# Side-chain replacements in a minibinder against a C-deglycosylation enzyme beta subunit

Target, the Spirosomataceae beta subunit or possibly one domain of it: MYEKYMIVPERAKKTEKGFEIGARLPYYRGVSLSMVEEIEVSLDGETLPQSDVAITVHGNTYNLEQRENETDDRWEMGEVATLSVAKAGDLSAGEHTIGLKINLRIGYMPFPSIRVFEKKVNF

Starting minibinder, 68 residues: SPIFEEDRRMAREIQSEEDIREALRGLERLHRRVRREVARTGDLGLFPQFMEVVDMVMEAAVEVMDAQ

Modelled complex:
Amino acid sequence: MYEKYMIVPERAKKTEKGFEIGARLPYYRGVSLSMVEEIEVSLDGETLPQSDVAITVHGNTYNLEQRENETDDRWEMGEVATLSVAKAGDLSAGEHTIGLKINLRIGYMPFPSIRVFEKKVNF
Amino acid sequence: SPIFEEDRRMAREIQSEEDIREALRGLERLHRRVRREVARTGDLGLFPQFMEVVDMVMEAAVEVMDAQ
């Protein structure tokens, strides 16, 4: 299943505000960021607020509100975006379990395009 | 459904970047055909079947790119 490629562990790292992971678009055509209905990230079973997740494509970083309104910049097929997650507290070094849900609004589809996966990553 | 067979075969045969590009063009054509068939027949089950072929192509594409 393609979902196993959604989480790109090579980009996992700790940041000043929390952590980052890589995410691969789960669709064969590029989408505008406004077509991305949800990006839900969990860390070791804890679902983090979607308002605390930002996506970076082409060097441009968009928080939830900015992403919802961005009709021009795109997440392309095969492109690995960076997801930056704000999380207070210490993040231990080593292995953690990342969950990722990506919900795409594909207008001609009668149901949402939702993909979910969990993968172990190292920080 | 027989309308997916050609693109399933293309997906299984992906071995190069050229194959990936051809398969992606095939998905564009298949997508249009699926939309026409749904409009004609009302068979919404064609969309999940289309997504299965999309998954085959995307998986093969990542495998080829990672091997390089």
């Amino acid at each position: 299943m393609y979902e196993k490629y959604m989480i790109v562990p090579e980009r996992a790292k700790k940041t000043e505000k929390g952590f980052e992971i890589g995410a691969r678009l789960p669709y064969y055509r590029g989408v505008s960021l406004s077509m991305v209905e949800e990006i839900e990230v969990s860390l070791d079973g804890e679902t983090l607020p979607q308002s605390d997740v930002a996506i970076t494509v082409h060097g441009n970083t968009y928080n939830l509100e900015q992403r919802e309104n961005e009709t021009d910049d795109r997440w392309e097929m095969g492109e690995v975006a960076t997801l930056s997650v704000a999380k207070a507290g210490d993040l231990s070094a080593g292995e953690h379990t990342i969950g990722l849900k990506i919900n795409l609004r594909i207008g001609y589809m009668p149901f949402p395009s939702i993909r979910v996966f969990e993968k172990k990553v190292n920080f | 459904s027989p309308i997916f067979e050609e693109d399933r075969r293309m997906a299984r045969e992906i071995q190069s970047e050229e194959d990936i590009r051809e398969a992606l063009r095939g998905l564009e054509r298949l997508h249009r055909r699926v939309r026409r068939e749904v409009a004609r027949t009302g068979d919404l089950g064609l969309f999940p079947q289309f997504m299965e072929v999309v998954d085959m192509v995307m998986e093969a594409a990542v495998e080829v790119m990672d091997a390089q």

The site consists mostly of target loops, one bearing R24 to R29 and another Y108 to F111, flanked by M77, R115 and the N-terminal residues M1 to Y5. The binder meets it with helices 2 and 3. All structures and binding effects described here are computed predictions, and none has been measured.

Each variant is made from the template, the best design up to that point, and compared with it. Replacements always refer to the binder.

## Helix 2

For E22R, predicted binding to the target is steady. Neither glutamate nor arginine makes a lasting target contact from this helix 2 position, which probably explains why reversing the charge matters little. The starting design remains the template.

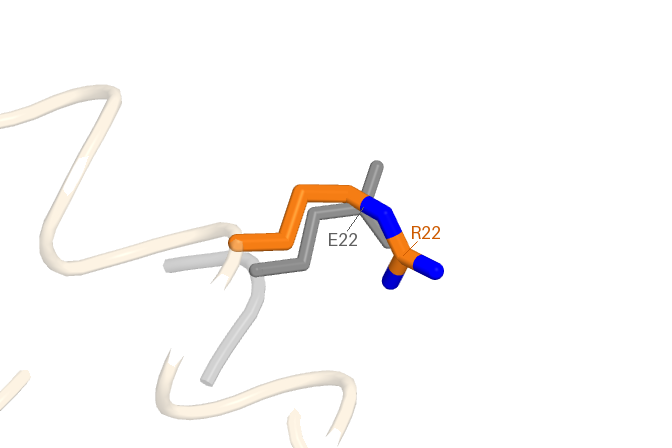
E22R, with no target residue near enough to draw; in all close-ups the old side chain is gray, the new one orange and target residues blue. Throughout, dashed lines are the polar contacts of just the one model drawn; the text follows the consensus of the predictions, so the two can differ.

Benchmarked against the template, H31R ranks far higher for predicted binding. Like the histidine, the arginine hydrogen-bonds to target Y28 and lies against target Y108, although it also brings a positive charge near target R29. Binder E28 gains a hydrogen bond to target Y28, and binder F47 now reaches target Y108. The longer, more flexible side chain may span the two tyrosines in a way that lets its neighbours settle. H31R becomes the template.

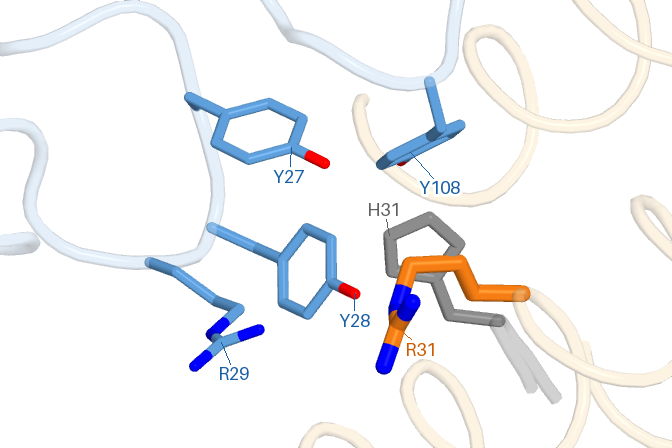
H31R with target Y27, Y28, R29 and Y108.

## Helix 3 and its neighbours

The prediction for F47L/D55S is that binding is sharply down. Both positions lie in helix 3. Binder F47 rests against target Y108, M109, P110 and F111, whereas the smaller leucine misses M109. Serine 55 replaces a salt bridge to target R115 with a hydrogen bond. Either a less well filled hydrophobic patch or the lost charge pair could be responsible, and the variant is set aside.

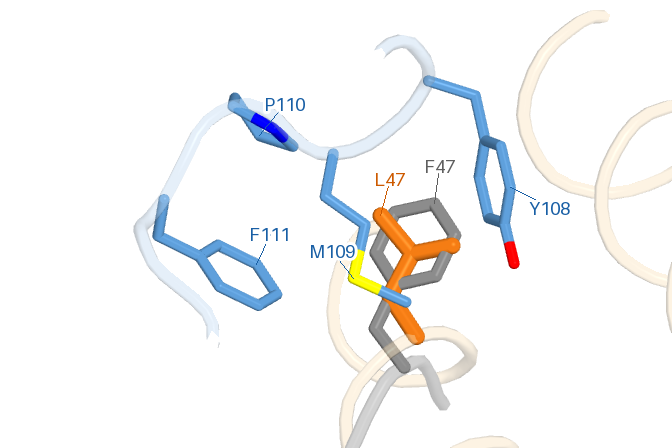
F47L with target Y108, M109, P110 and F111.

For F50Y/D66Q, modelled binding is much lower. Binder F50 lies against target Y28 and M109. The tyrosine instead hydrogen-bonds to target Y28 and leans toward target Y108, while binder R31 loses its own bond to that Y28. Residue 66 only grazes the target in either form. The added hydroxyl may compete with the arginine, though its effect is not isolated. Neither replacement is kept.

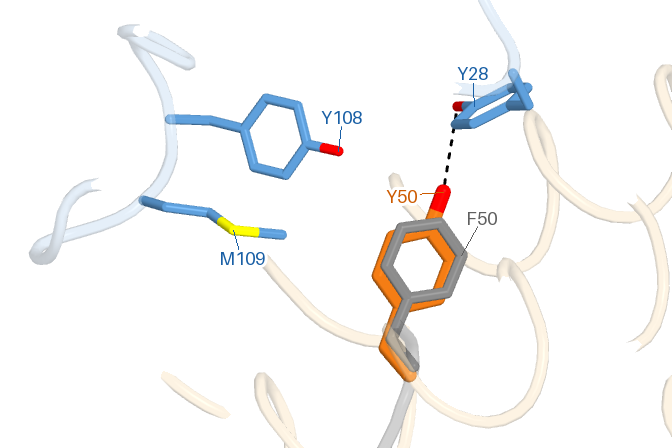
F50Y with target Y28, Y108 and M109.

Against the template, L27F/E63P ranks far lower for predicted binding. Phenylalanine 27 in helix 2 still touches target Y28, but binder E28 loses its packing against that ring and binder R31 its hydrogen bond. Proline 63 gives up the glutamate's hydrogen bond to target Y5 and, lacking a backbone NH, may distort helix 3. Crowding and helix strain are both plausible, and the template stands.

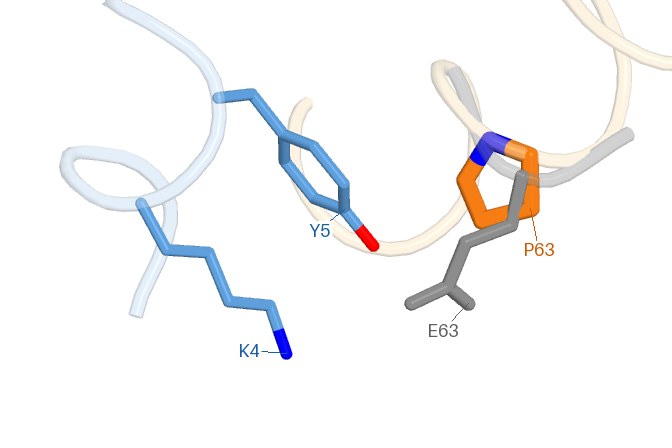
E63P with target K4 and Y5.

## The rim and centre of the site

The computed call for R35W is that binding is down. This helix 2 arginine touches target Y108, and tryptophan extends the contact to target M109. However, binder R31 loses its bond to target Y28, binder L44 leaves target P110, and binder F47 leaves target Y108. The bulky ring appears to gain local contact at its neighbours' expense, and it is not retained.

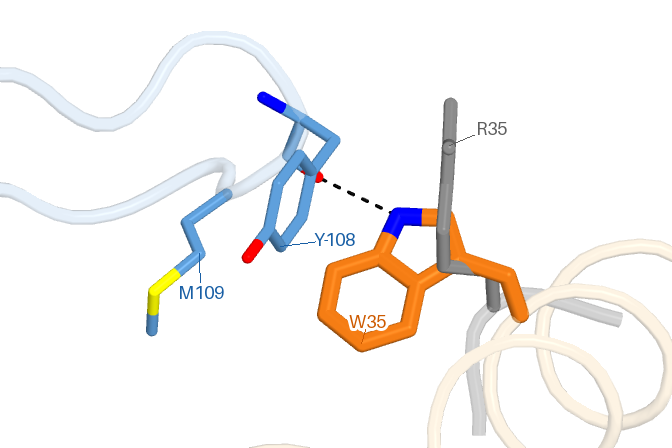
R35W with target Y108 and M109.

For L44Y/M58F, expected binding is much lower, and the complex cannot be modelled reliably. In the template, binder L44 touches target P110, and binder M58 nestles among target Y2, P26, Y27 and Y28. A rigid ring may not fit where a flexible methionine does, but there are no dependable new contacts to show which replacement matters. Both are dropped.

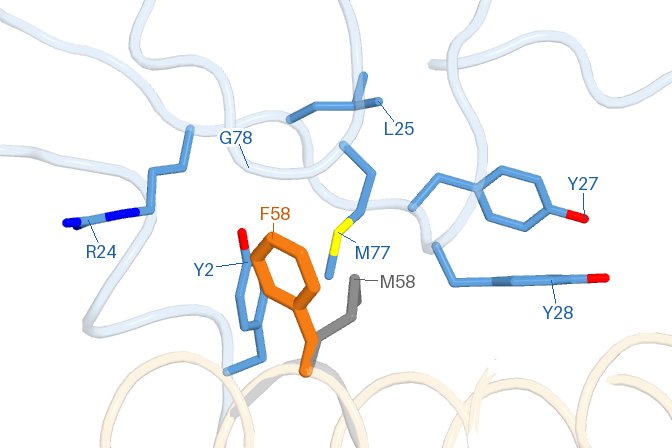
M58F, with the variant laid onto the earlier design's pose, beside target Y2, R24, L25, Y27, Y28, M77 and G78.

Compared with the template, Q15R ranks about equally for predicted binding. The residue sits in a binder loop and has no persistent target contact before or after, so the added charge presumably finds no partner. The template is unchanged.

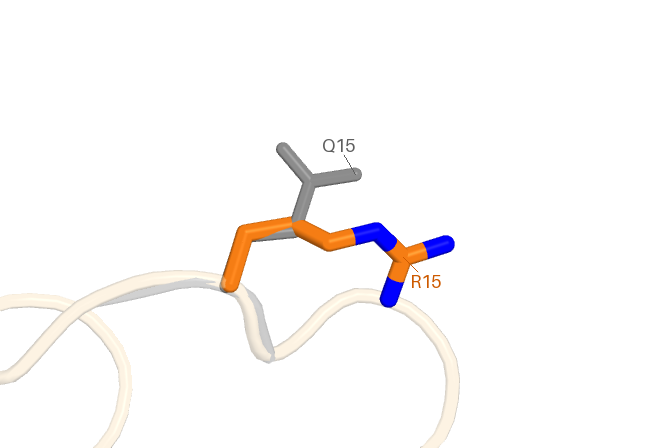
Q15R, with no target residue near enough to draw.

The prediction for E28Y/R35Y is that binding is steeply down. The tyrosine at binder position 28 still touches target Y28 and R29, but forfeits the glutamate's hydrogen bond to the former and salt bridge to the latter. Tyrosine 35 stays against target Y108, and binder R31, L44 and F47 lose the same contacts as with R35W. Lost polar pairing and excess bulk may both contribute, and the pair is discarded.

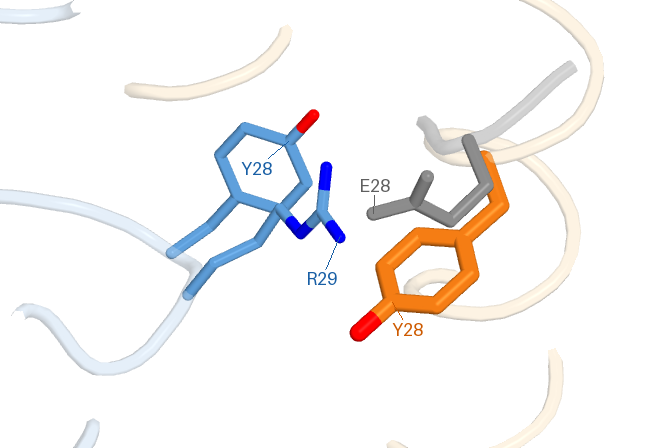
E28Y with target Y28 and R29.

For V54A, modelled binding is essentially steady. Alanine, like valine, touches target Y28 from helix 3, which suggests that the branched side chain is dispensable. The template keeps its valine.

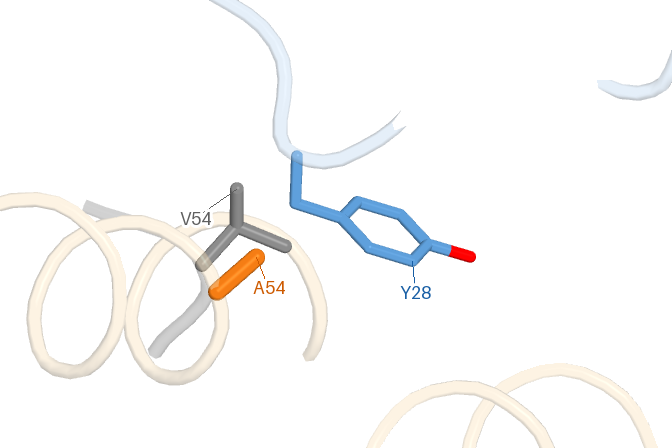
V54A with target Y28.

Set beside the template, F47W ranks about the same for predicted binding. Tryptophan covers the same stretch as phenylalanine, target Y108 to F111. This patch seems to accept a larger aromatic ring without rewarding it, and F47 stays.

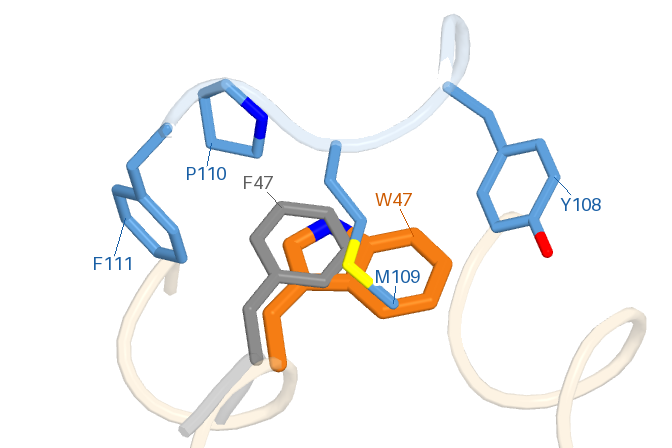
F47W with target Y108, M109, P110 and F111.

## The surroundings of the target's loop tyrosines

The computed call for E22R/R35Q is that binding is up. Residue 22 again makes no lasting contact, and glutamine 35 touches target Y108 as the arginine did. Because E22R alone is neutral, R35Q is the likelier source of the gain. The contacts do not explain it, although a smaller, uncharged residue may sit more easily one turn from binder R31. Both replacements enter the template.

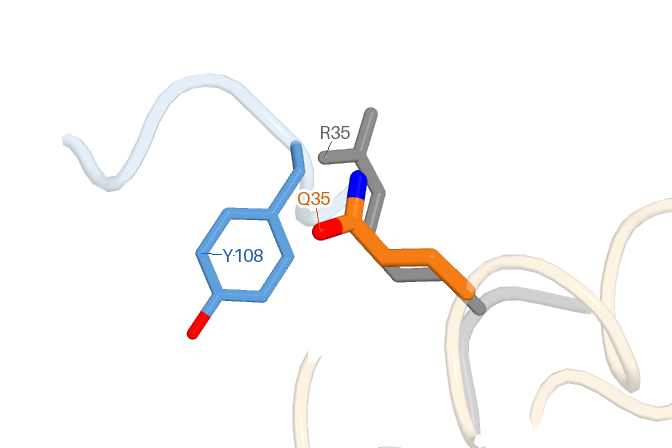
R35Q with target Y108.

For R31Y/F50L, predicted binding is much lower. Tyrosine 31 lies against target Y108 and M109 but lacks the arginine's hydrogen bond to target Y28. Leucine 50 no longer reaches that ring, and binder E28 also lets go of it. The loss probably reflects this broad retreat from target Y28, and neither replacement is carried forward.

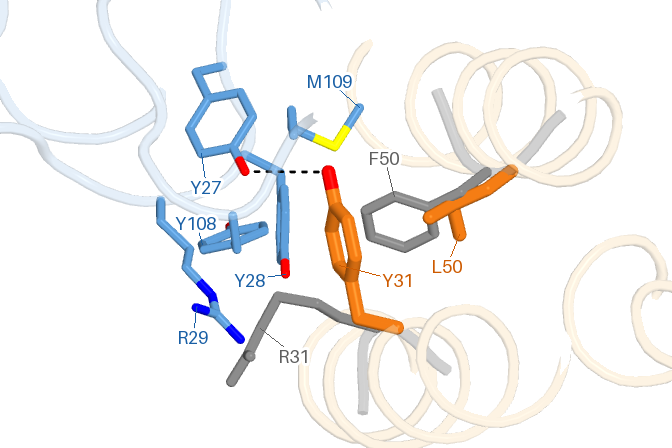
R31Y/F50L with target Y27, Y28, R29, Y108 and M109.

Relative to the template, E28F/F47L ranks far lower for predicted binding and yields no trustworthy placement on the target. It removes both the carboxylate that pairs with target Y28 and R29 and the ring that covers target Y108 to F111. Weakening both patches together could explain the result. The template stands.

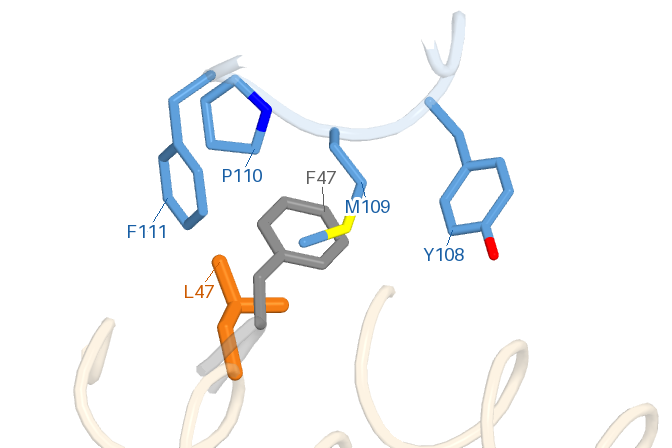
F47L with target Y108, M109, P110 and F111.

The prediction for R31H/E59F is that binding is sharply down, again with an uncertain binding geometry. R31H reverses the earlier favourable replacement between target Y28 and Y108. E59F puts a nonpolar ring where a helix 3 glutamate lies against target M1 and Y5, near the positively charged K4. Each could carry a cost, and neither is kept.

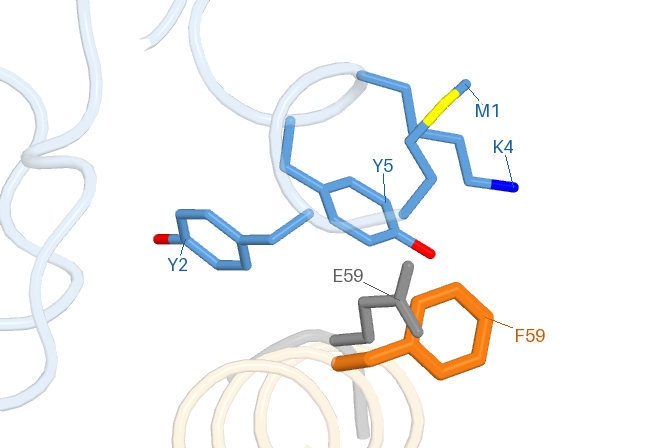
E59F with target M1, Y2, K4 and Y5.

For R31P/V54A, expected binding is lower. Proline 31 still touches target Y108 but cannot hydrogen-bond to target Y28, and binder L24 and E28 also lose hold of that tyrosine. Alanine 54 keeps its contact with it. Since V54A alone is neutral on the previous template, the proline is the probable cause, perhaps also by straining helix 2. The variant is set aside.

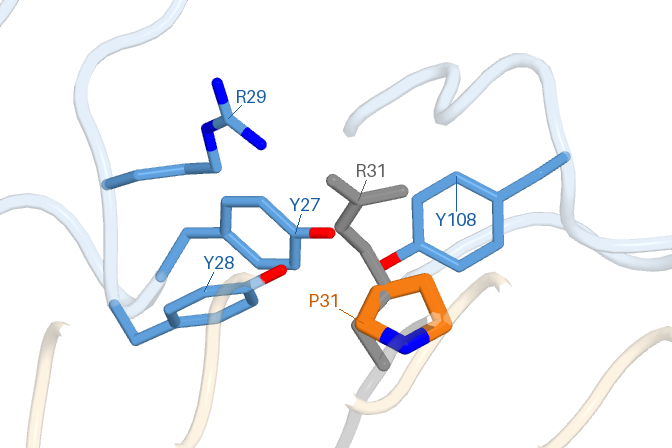
R31P with target Y27, Y28, R29 and Y108.

Benchmarked against the template, E28D/D55S ranks higher for predicted binding. Aspartate 28 keeps the hydrogen bond to target Y28 and the salt bridge to target R29 with a shorter side chain, which may be cheaper to hold in place. Serine 55 trades the salt bridge with target R115 for a hydrogen bond, but also removes a negative charge near target E3. Binder V62 gains contact with target Y2.

The gain cannot be assigned to either replacement, though the presence of D55S here suggests that F47L drives the earlier F47L/D55S loss. This variant becomes the template.

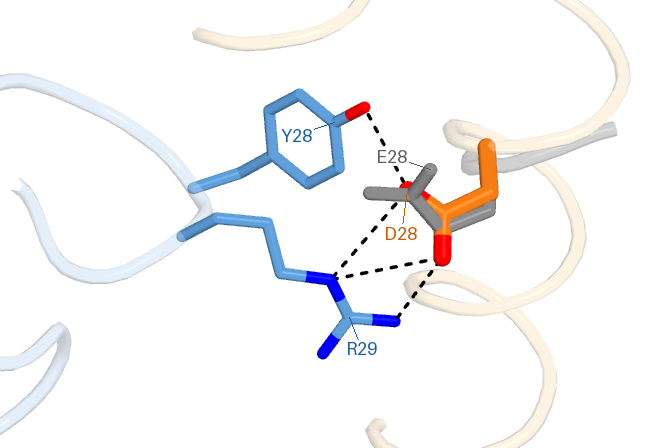
E28D with target Y28 and R29.

## The assembled interface

The best design overall carries E22R/E28D/H31R/R35Q/D55S. Its predicted binding ranks far above that of the starting design, and its interface is modelled with confidence.

Final sequence: SPIFEEDRRMAREIQSEEDIRRALRGLDRLRRRVQREVARTGDLGLFPQFMEVVSMVMEAAVEVMDAQ

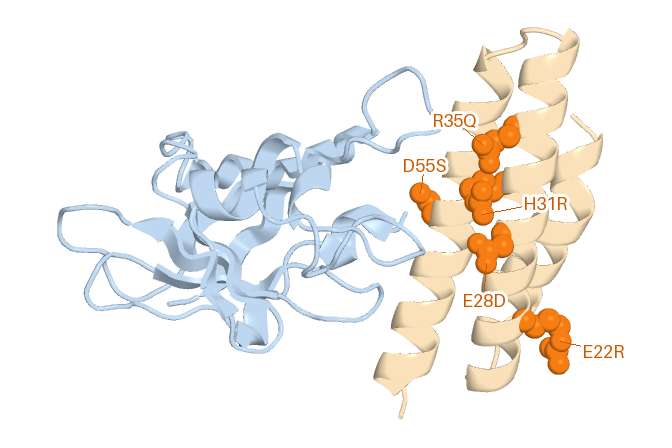
The final complex, with the target pale blue, the binder pale orange and side chains that differ from the start as orange spheres.

## What the target wants from a binder

The predictions favour a binder that surrounds target Y28 with both polar and nonpolar groups. Arginine at binder position 31, hydrogen-bonded to that tyrosine and resting against target Y108, gives the clearest single gain. An acidic residue at position 28 adds a hydrogen bond and pairs with target R29. Binder L24, L27, F50 and V54 line the ring, and alanine suffices at 54.

Along helix 3, the models favour phenylalanine or tryptophan at 47 over target Y108 to F111. The best design also keeps M58 in the hollow by target Y2 and P26 to Y28, and E59 and E63 facing the target's N-terminal helix, although these are only ever replaced in pairs with other residues. Small or neutral polar side chains appear to suit the edges, with serine at 55 beside target R115 and glutamine at 35 beside target Y108. Added positive charge at 15 or 22 alone makes little difference.

The predictions disfavour tryptophan at 35 and the loss of arginine at 31. With less certainty, because the replacements are paired, they also argue against leucine at 47, either substitute tried for F50, proline within the contacting helices, and new aromatic rings at 27, 28, 44, 58 or 59. Added bulk is never predicted to help when it disturbs the hydrogen bonds around target Y28.